# Side-chain substitutions in a minibinder against a Hymenobacter DUF4240 protein

The target is a DUF4240 domain-containing protein from Hymenobacter.

Target sequence (possibly a single domain): MTDFSDPSFDLEAYMAPFAARLAEDFVKAELDSKKFLAHYGDFADFLYRPEFDHFLRKEVLFFWDPSGEYLAFLDNDHWPEKHSFNFPGPFYSGESDTCGTGVCQAPSNVMNDEHCCEYVFKQPTTYYEFLCVVNAAAVEVFDSFSSNGNDHWTVQECRTWWRNREHLLSSLANEELVKMNDGQAQLYIDYLNGEAEMDLRRYCYFLENGVYPTSPSLILPEL

Starting binder sequence: RRERWRELLDELRDPLLRFFSSYGQADAFEAFERAIRDDRPSPELLARLKRASKDILVRSPRDRAAQPALNAILSPYFRAMNA

The two are predicted to dock like this:
Amino acid sequence: MTDFSDPSFDLEAYMAPFAARLAEDFVKAELDSKKFLAHYGDFADFLYRPEFDHFLRKEVLFFWDPSGEYLAFLDNDHWPEKHSFNFPGPFYSGESDTCGTGVCQAPSNVMNDEHCCEYVFKQPTTYYEFLCVVNAAAVEVFDSFSSNGNDHWTVQECRTWWRNREHLLSSLANEELVKMNDGQAQLYIDYLNGEAEMDLRRYCYFLENGVYPTSPSLILPEL
Amino acid sequence: RRERWRELLDELRDPLLRFFSSYGQADAFEAFERAIRDDRPSPELLARLKRASKDILVRSPRDRAAQPALNAILSPYFRAMNA
Repeated sequence: MTDFSDPSFDLEAYMAPFAARLAEDFVKAELDSKKFLAHYGDFADFLYRPEFDHFLRKEVLFFWDPSGEYLAFLDNDHWPEKHSFNFPGPFYSGESDTCGTGVCQAPSNVMNDEHCCEYVFKQPTTYYEFLCVVNAAAVEVFDSFSSNGNDHWTVQECRTWWRNREHLLSSLANEELVKMNDGQAQLYIDYLNGEAEMDLRRYCYFLENGVYPTSPSLILPEL
Repeated sequence: RRERWRELLDELRDPLLRFFSSYGQADAFEAFERAIRDDRPSPELLARLKRASKDILVRSPRDRAAQPALNAILSPYFRAMNA
């Protein structure tokens, strides 16, 4: 029998085995993306298609709450207070203080800074990752996630963000943050030093042209 | 899916109930639990539980360990509805 009134009781230590089991369930759920593929095809550029916002609102969020009154966690526009670590794209966070709930839900896409503020470090590229990001937004008690980044980002802001990435890289190398994220900060470092530049150039092409580039022969904007 | 909810809820009920009870929110948790067990989830009760958790975190930031516990019951709910 657990006595929460006992001053020696440690709720976090008591709950840790259940949090580990939640991480295992994420791996299993990744296999359920087949239904999306059968209906919509490849997800990779879906966030940049005209169907994206309607699908999110009417085929994901509406299913949970047809009234729209109780689970309106993506209705807020957090652009004025967006976290500077968010990688440019449709999903981003404002101010949050959740100590890892987003990492539990969306470990491939969401991380915490050293102040327990969440951010999207990589935009989802699979249907499974997309649902994980929506779940991360859903469980975040301050409703600090937004999905309207495509309406806010400009090519010039993406260029400015990319030019300033050295400050982000220094923060990600911080020993306290590395320990807090169980080394997950290395995922963002590797992305920034690898595929992130091309992903950002593709996003800039989308911002200029209204379509996401799919052909390798297309000339992408320089950062 | 519904079986996974019940199994998870059975494992976490006592720590979650004691947690919410210590902040005077046992009724919110119990109403949510009954709705899940009756296969009648309510977005209103879910929002109430989420607001109660927010109130706890605003007043007692050091109880951040409660967030993983809340994740454990909210995540299966949303995933089951998306499947």

All structures and binding outcomes here are computational predictions, not experimental measurements.

## Step 1: Tyr77 to Arg and Met81 to Gln

Both substitutions fall in binder helix 4, where Tyr77 has no lasting contact with the target and Met81 rests against target Trp64. Together they are expected to reduce affinity, so the starting design remains the current lead.

The variant has no reliably modelled binding mode. Losing methionine's nonpolar contact or adding a charge at 77 could be responsible, but this step cannot separate the two.

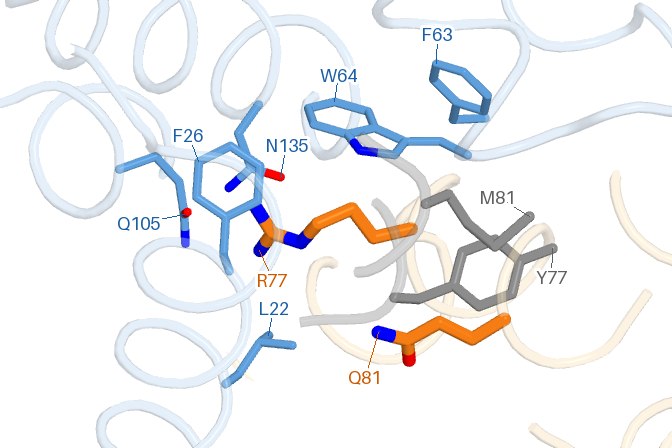
Tyr77 to Arg and Met81 to Gln, with old side chains in gray, new ones in orange, and target residues including Phe63 and Trp64 in blue. Here and below, any dashes link polar atoms that lie close in one sampled model; some don't hold up in repeat predictions, and the text doesn't count them.

## Step 2: Phe78 to Leu

Binder Phe78, in helix 4, contacts target Trp64, Ala138 and Val139. Leucine here is expected to enhance affinity greatly, and the variant becomes the current lead.

Leu78 keeps Trp64 and Val139 and also reaches target Gln105 and Asn135. The binder shifts, bringing its Leu46 against Trp64 while its Asn82 loses a hydrogen bond to that residue. A smaller, still hydrophobic side chain probably lets the helices settle better than the rigid ring allows.

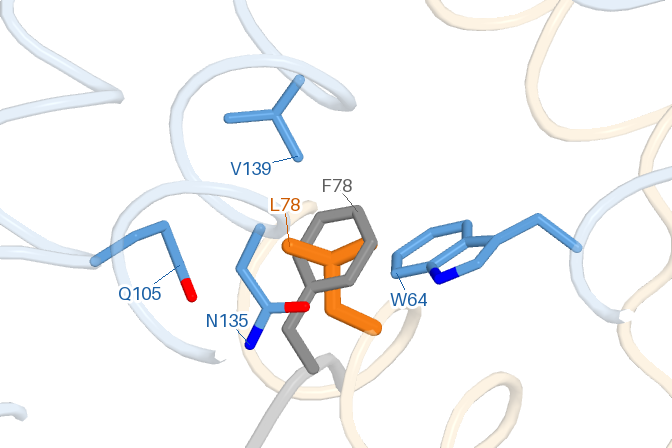
Phe78 to Leu among target Trp64, Gln105, Asn135 and Val139, with the old binder overlaid on the new pose.

## Step 3: Leu70 to Tyr

Leu70 of binder helix 4 only grazes target Thr101. Replacing it with tyrosine is predicted to be strongly deleterious, and leucine stays.

No trustworthy bound arrangement emerges. A light contact need not mean spare room, and the bulky phenol ring may crowd either the target or the neighbouring binder helices.

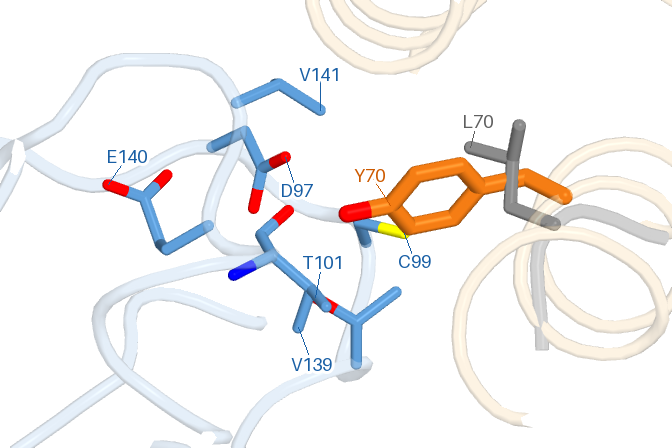
Leu70 to Tyr near target Cys99, Thr101 and Val141, with the variant overlaid on the earlier pose.

## Step 4: Pro43 to Arg

In binder helix 3, Pro43 nestles against target Asp65, Tyr70 and Leu71. Arginine is expected to reduce affinity sharply and is not kept.

The complex cannot be modelled with confidence. Although arginine could in principle pair with Asp65, the site seems to prefer a compact ring, and proline may also help define the start of the helix.

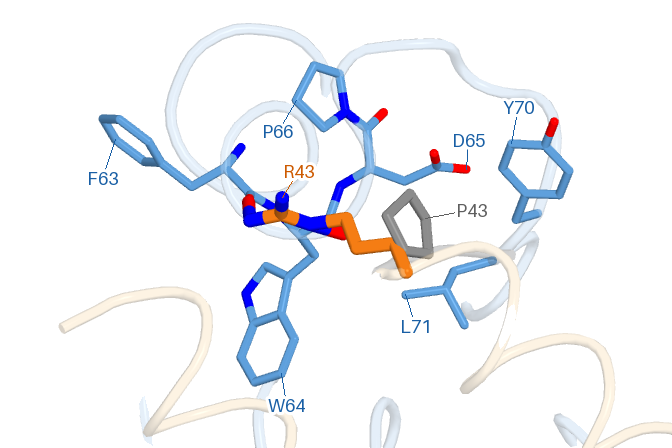
Pro43 to Arg beside target Asp65, Tyr70 and Leu71.

## Step 5: Leu70 to Asn

Binder Leu70, with its marginal contact to target Thr101, now becomes a polar residue of similar size. The substitution is predicted to be highly deleterious, leaving the current lead unchanged.

The binder's placement is again uncertain. Bulk cannot explain both this result and the tyrosine one, so the position probably needs a nonpolar side chain of modest size.

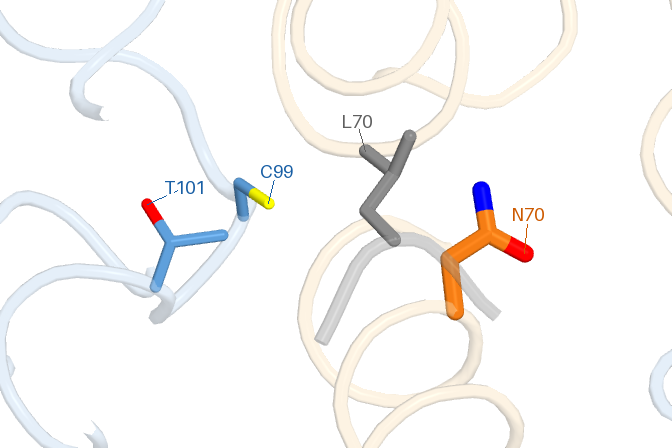
Leu70 to Asn near target Cys99 and Thr101, with the variant superimposed on the earlier pose.

## Step 6: Ala65 to Ile

Binder Ala65, in helix 4, lies against Phe4 in the target's N-terminal loop. Isoleucine is expected to reduce affinity substantially, so alanine is retained.

There is no dependable complex to inspect. Alanine's methyl group may already fill the space beside Phe4, and the β-branched isoleucine is also less favorable in a helix.

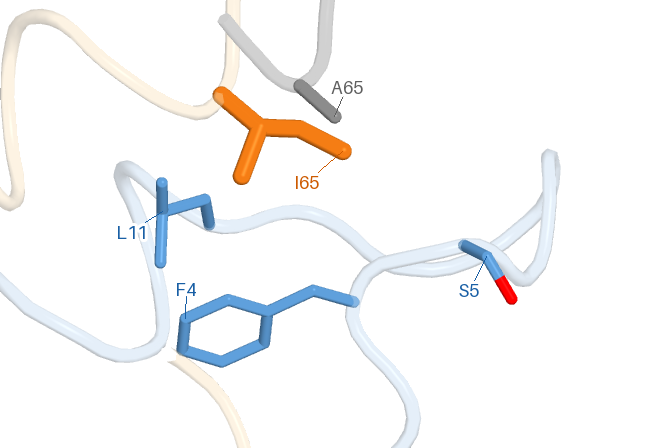
Ala65 to Ile with target Phe4, Ser5 and Leu11.

## Step 7: Arg79 to Gly

In the current lead, Arg79 of helix 4 forms a salt bridge with target Asp25. Removing its side chain is predicted to be beneficial, and Gly79 is carried forward.

Glycine makes no persistent target contact. Elsewhere, binder Arg18 and Lys50 gain hydrogen bonds to the backbones of target Thr2 and Glu140, respectively, and binder Leu57 meets target Val141, although binder Arg4 loses its salt bridge to target Glu24. Exposed ion pairs often contribute little, and giving these up may permit a better fit elsewhere.

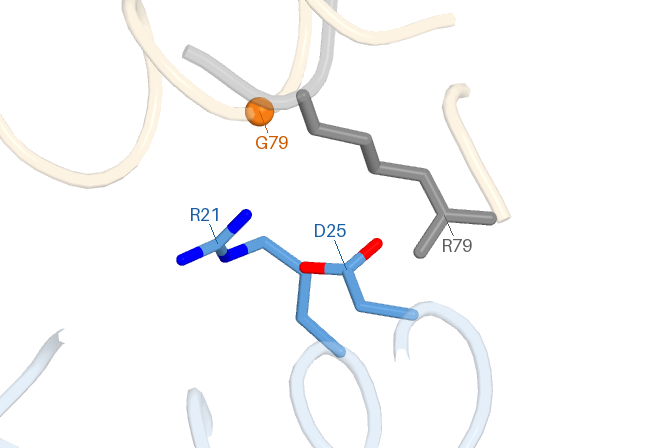
Arg79 to Gly opposite target Arg21 and Asp25.

## Step 8: Asn71 to Ile

Asn71, in binder helix 4, hydrogen bonds to the backbone of target Cys99 and Gly100 and touches Thr101. Isoleucine is expected to reduce affinity and is set aside.

Ile71 makes nonpolar contacts with target Met15 and Cys99, but its side chain cannot hydrogen bond. The new packing probably fails to compensate for depriving the loop backbone of a polar partner.

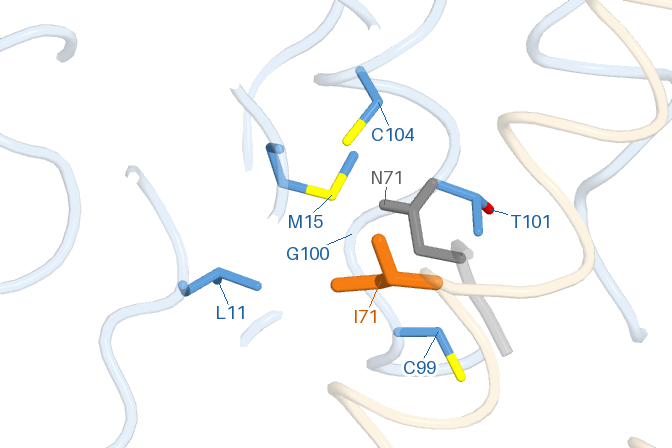
Asn71 to Ile near target Met15, Cys99, Gly100 and Thr101.

## Step 9: Lys50 to Thr

From binder helix 3, Lys50 forms a salt bridge with target Asp143, hydrogen bonds to the backbone of Ala138 and Glu140, and lies along Val141. Threonine is predicted to be severely deleterious, so lysine stays.

The variant finds no convincing position on the target. Threonine is short and uncharged, and presumably cannot replace an ammonium group that serves a carboxylate and backbone carbonyls at once.

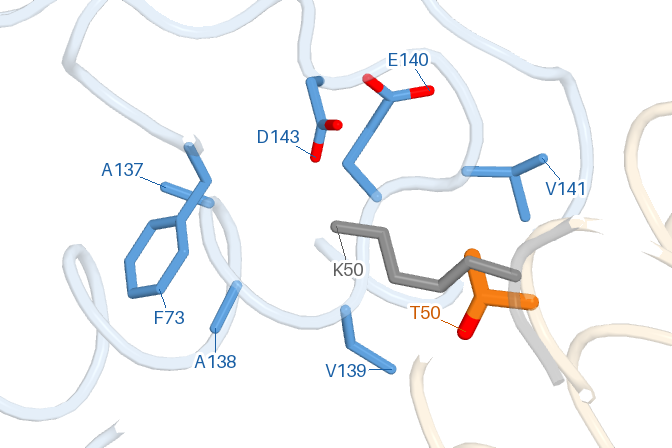
Lys50 to Thr with target Ala138, Glu140, Val141 and Asp143, the variant being placed on the earlier pose.

## Step 10: Leu16 to Trp

Leu16 of binder helix 1 contacts target Phe4. Enlarging it to tryptophan is expected to reduce affinity markedly, and the current lead stands.

Trp16 meets target Met15 instead. Binder Leu70 loses its contact with target Cys99, and binder Asn71 loses its hydrogen bonds to that loop. The large indole appears to push the binder out of register, with effects reaching helix 4.

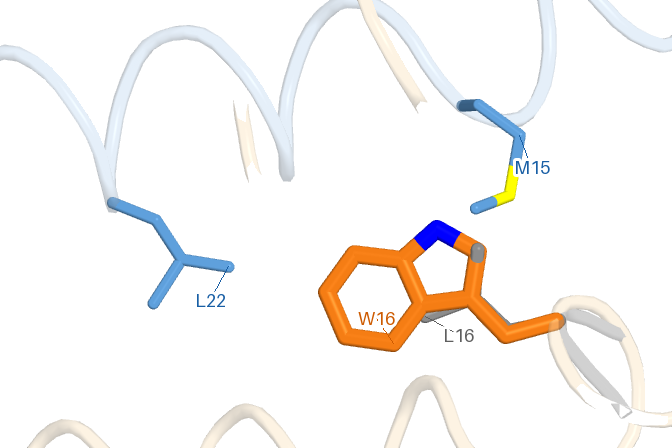
Leu16 to Trp near target Met15 and Leu22, with the old binder superimposed on the new pose.

## Step 11: Pro76 to Ile

Binder Pro76 sits within helix 4 and touches target Phe18. Isoleucine is expected to enhance affinity, and it joins the current lead.

Ile76 contacts target Leu22. In binder helix 1, Arg4, Leu8 and Glu11 gain contacts with target Ala23, Arg21 and Phe18, respectively, while contacts with target Met1 and Thr2 are lost. The benefit may come both from hydrophobic packing and from restoring a backbone NH inside the helix.

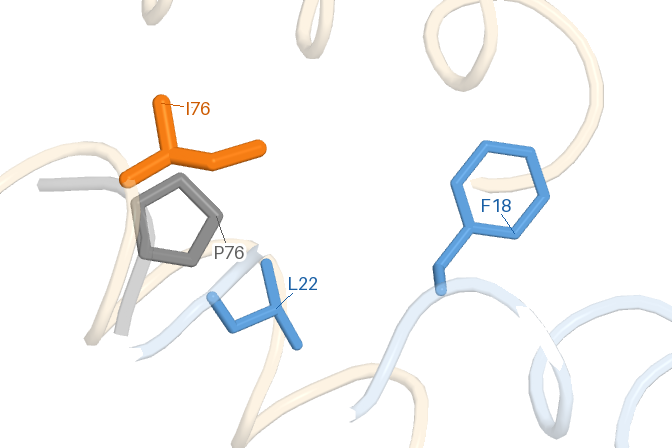
Pro76 to Ile beside target Phe18 and Leu22.

## Step 12: Trp5 to Pro

Trp5, early in binder helix 1, leans on target Glu24. Proline is predicted to be roughly neutral and is not adopted.

Pro5 touches target Phe26, and binder Leu46 and Met81 pick up target Trp64 and Phe63, respectively. Binder Arg4 and Asn71 lose hydrogen bonds to the target backbone. These changes may cancel, and proline is generally easier to accommodate near the beginning of a helix.

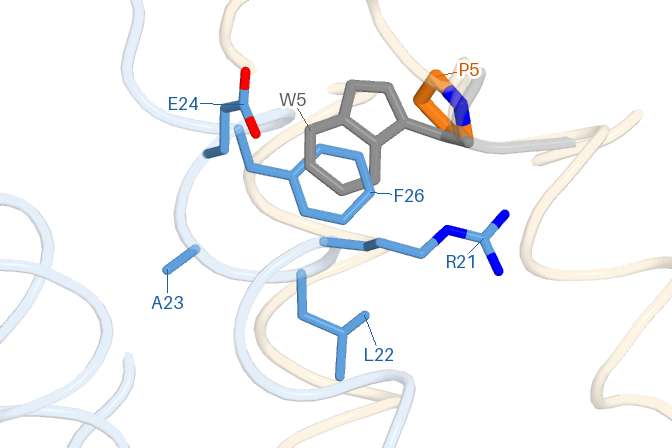
Trp5 to Pro near target Glu24 and Phe26.

## Step 13: Phe19 to Gln

In the current lead, Phe19 of helix 1 rests on target Leu11. Glutamine is expected to reduce affinity considerably, so phenylalanine remains.

Gln19 only brushes target Phe4, and binder Glu11 loses contacts with target Tyr14 and Phe18. A polar amide is probably a poor replacement for the ring in these hydrophobic surroundings, loosening helix 1.

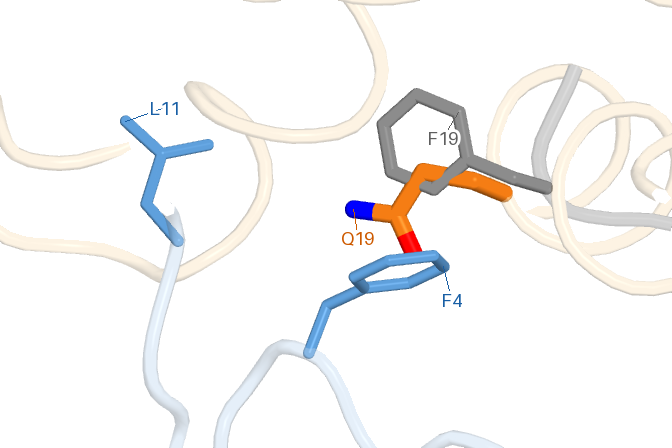
Phe19 to Gln with target Phe4 and Leu11.

## Step 14: Ser53 to Arg

Binder Ser53, in helix 3, sits against target Val141. Arginine here is predicted to be strongly deleterious and is dropped.

Arg53 keeps Val141 and extends to target Thr101. Some contacts form elsewhere, but binder Arg4 loses its hydrogen bond to target Ala23 and approaches the likewise positive target Arg21. Fitting in the long side chain may force a less favorable arrangement across the interface.

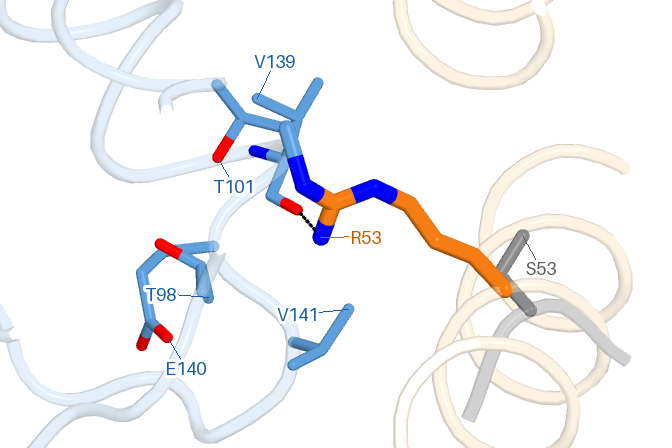
Ser53 to Arg among target residues including Thr101 and Val141.

## Step 15: Ser75 to Ala

Ser75 of binder helix 4 hydrogen bonds to target Gln105 and contacts target Leu22. Alanine is expected to reduce affinity, and serine is kept.

Ala75 makes only glancing contact with target Leu22 and Phe26. Since the substitution removes just the hydroxyl, the missing hydrogen bond is the likeliest cause, apparently outweighing alanine's greater helix propensity.

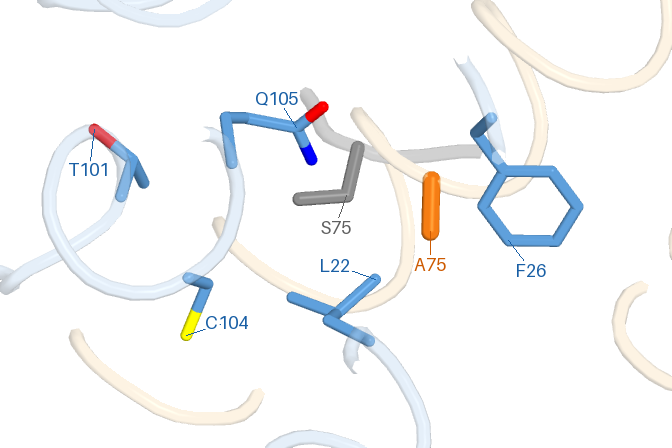
Ser75 to Ala near target Leu22, Phe26 and Gln105.

## Step 16: Leu70 to Val and Met81 to Gln

In helix 4 of the current lead, Leu70 contacts target Cys99 and Met81 contacts target Trp64. The pair of substitutions is predicted to be beneficial, and both are carried forward.

Val70 retains Cys99, whereas Gln81 hardly reaches Trp64. The binder repositions, bringing its Leu46 against Trp64. Neither substitution can be credited alone, though valine fits the modest, nonpolar character inferred for position 70. Gln81 also appears in step 1, so that loss may reflect Arg77 or the different background.

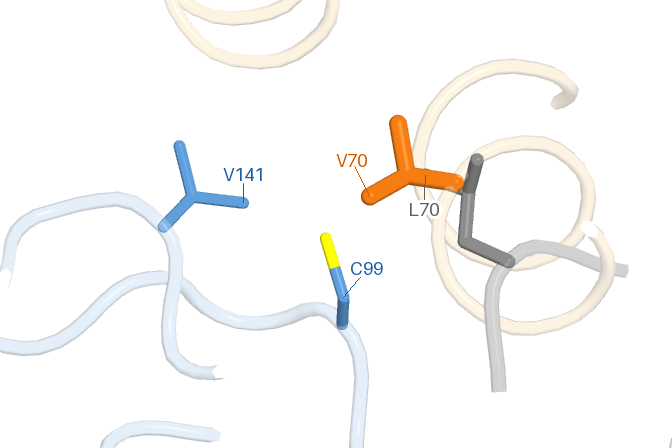
Leu70 to Val beside target Cys99 and Val141.

## Step 17: Pro68 to His and Gln81 to Leu

These residues of binder helix 4 make only faint contacts, Pro68 with target Leu11 and Gln81 with target Trp64. Changing both is predicted to be about neutral, so the current lead is retained.

His68 meets target Glu12, while Leu81 still only skims Trp64. The binder shifts, gaining some helix 1 contacts but losing others, including those of its Leu46 with target Trp64 and its Lys50 with target Val141. The gains and losses may balance, and the individual effects remain unknown.

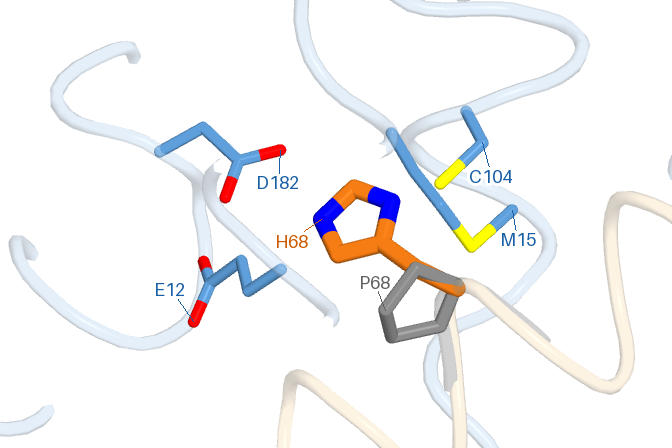
Pro68 to His near target Glu12 and Met15, with the old binder overlaid on the new pose.

## The final design

The best design of the series comes from step 16 and carries Leu70 to Val, Pro76 to Ile, Phe78 to Leu, Arg79 to Gly and Met81 to Gln. Together these are expected to enhance affinity greatly over the start, and the interface is modelled with confidence.

Final binder sequence: RRERWRELLDELRDPLLRFFSSYGQADAFEAFERAIRDDRPSPELLARLKRASKDILVRSPRDRAAQPAVNAILSIYLGAQNA

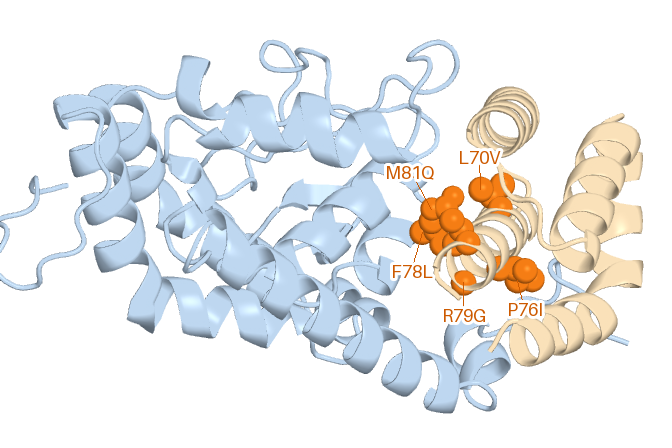
The final complex, with the target in pale blue, the binder in pale orange, and side chains that differ from the start as orange spheres.

## What this target wants from a binder

The predictions favor moderately sized aliphatic side chains along binder helix 4. The clearest case is Leu78 against target Trp64 and Val139, accompanied by binder Leu74 on Val139 and valine or leucine at 70 beside target Cys99. They also prefer isoleucine to proline at 76 and glycine to arginine at 79.

On binder helix 3, they favor Pro43 against target Tyr70 and Leu71, a small residue at 53 beside target Val141, and Lys50 reaching target Asp143 and the nearby backbone. Binder Asn71 supplies another favored polar contact, to the backbone of target Cys99. Around target Phe4, the preferred binder residues are Leu16 and Ala65. Binder Phe19 and Ser75 also appear worth keeping, although neither is among the final model's main contacts.

The predictions argue against extra bulk at binder positions 16, 43, 53, 65 and 70, polar amides at 19 and 70, and replacing the hydrogen-bonding side chains at 50, 71 and 75 with ones that cannot make the same bonds.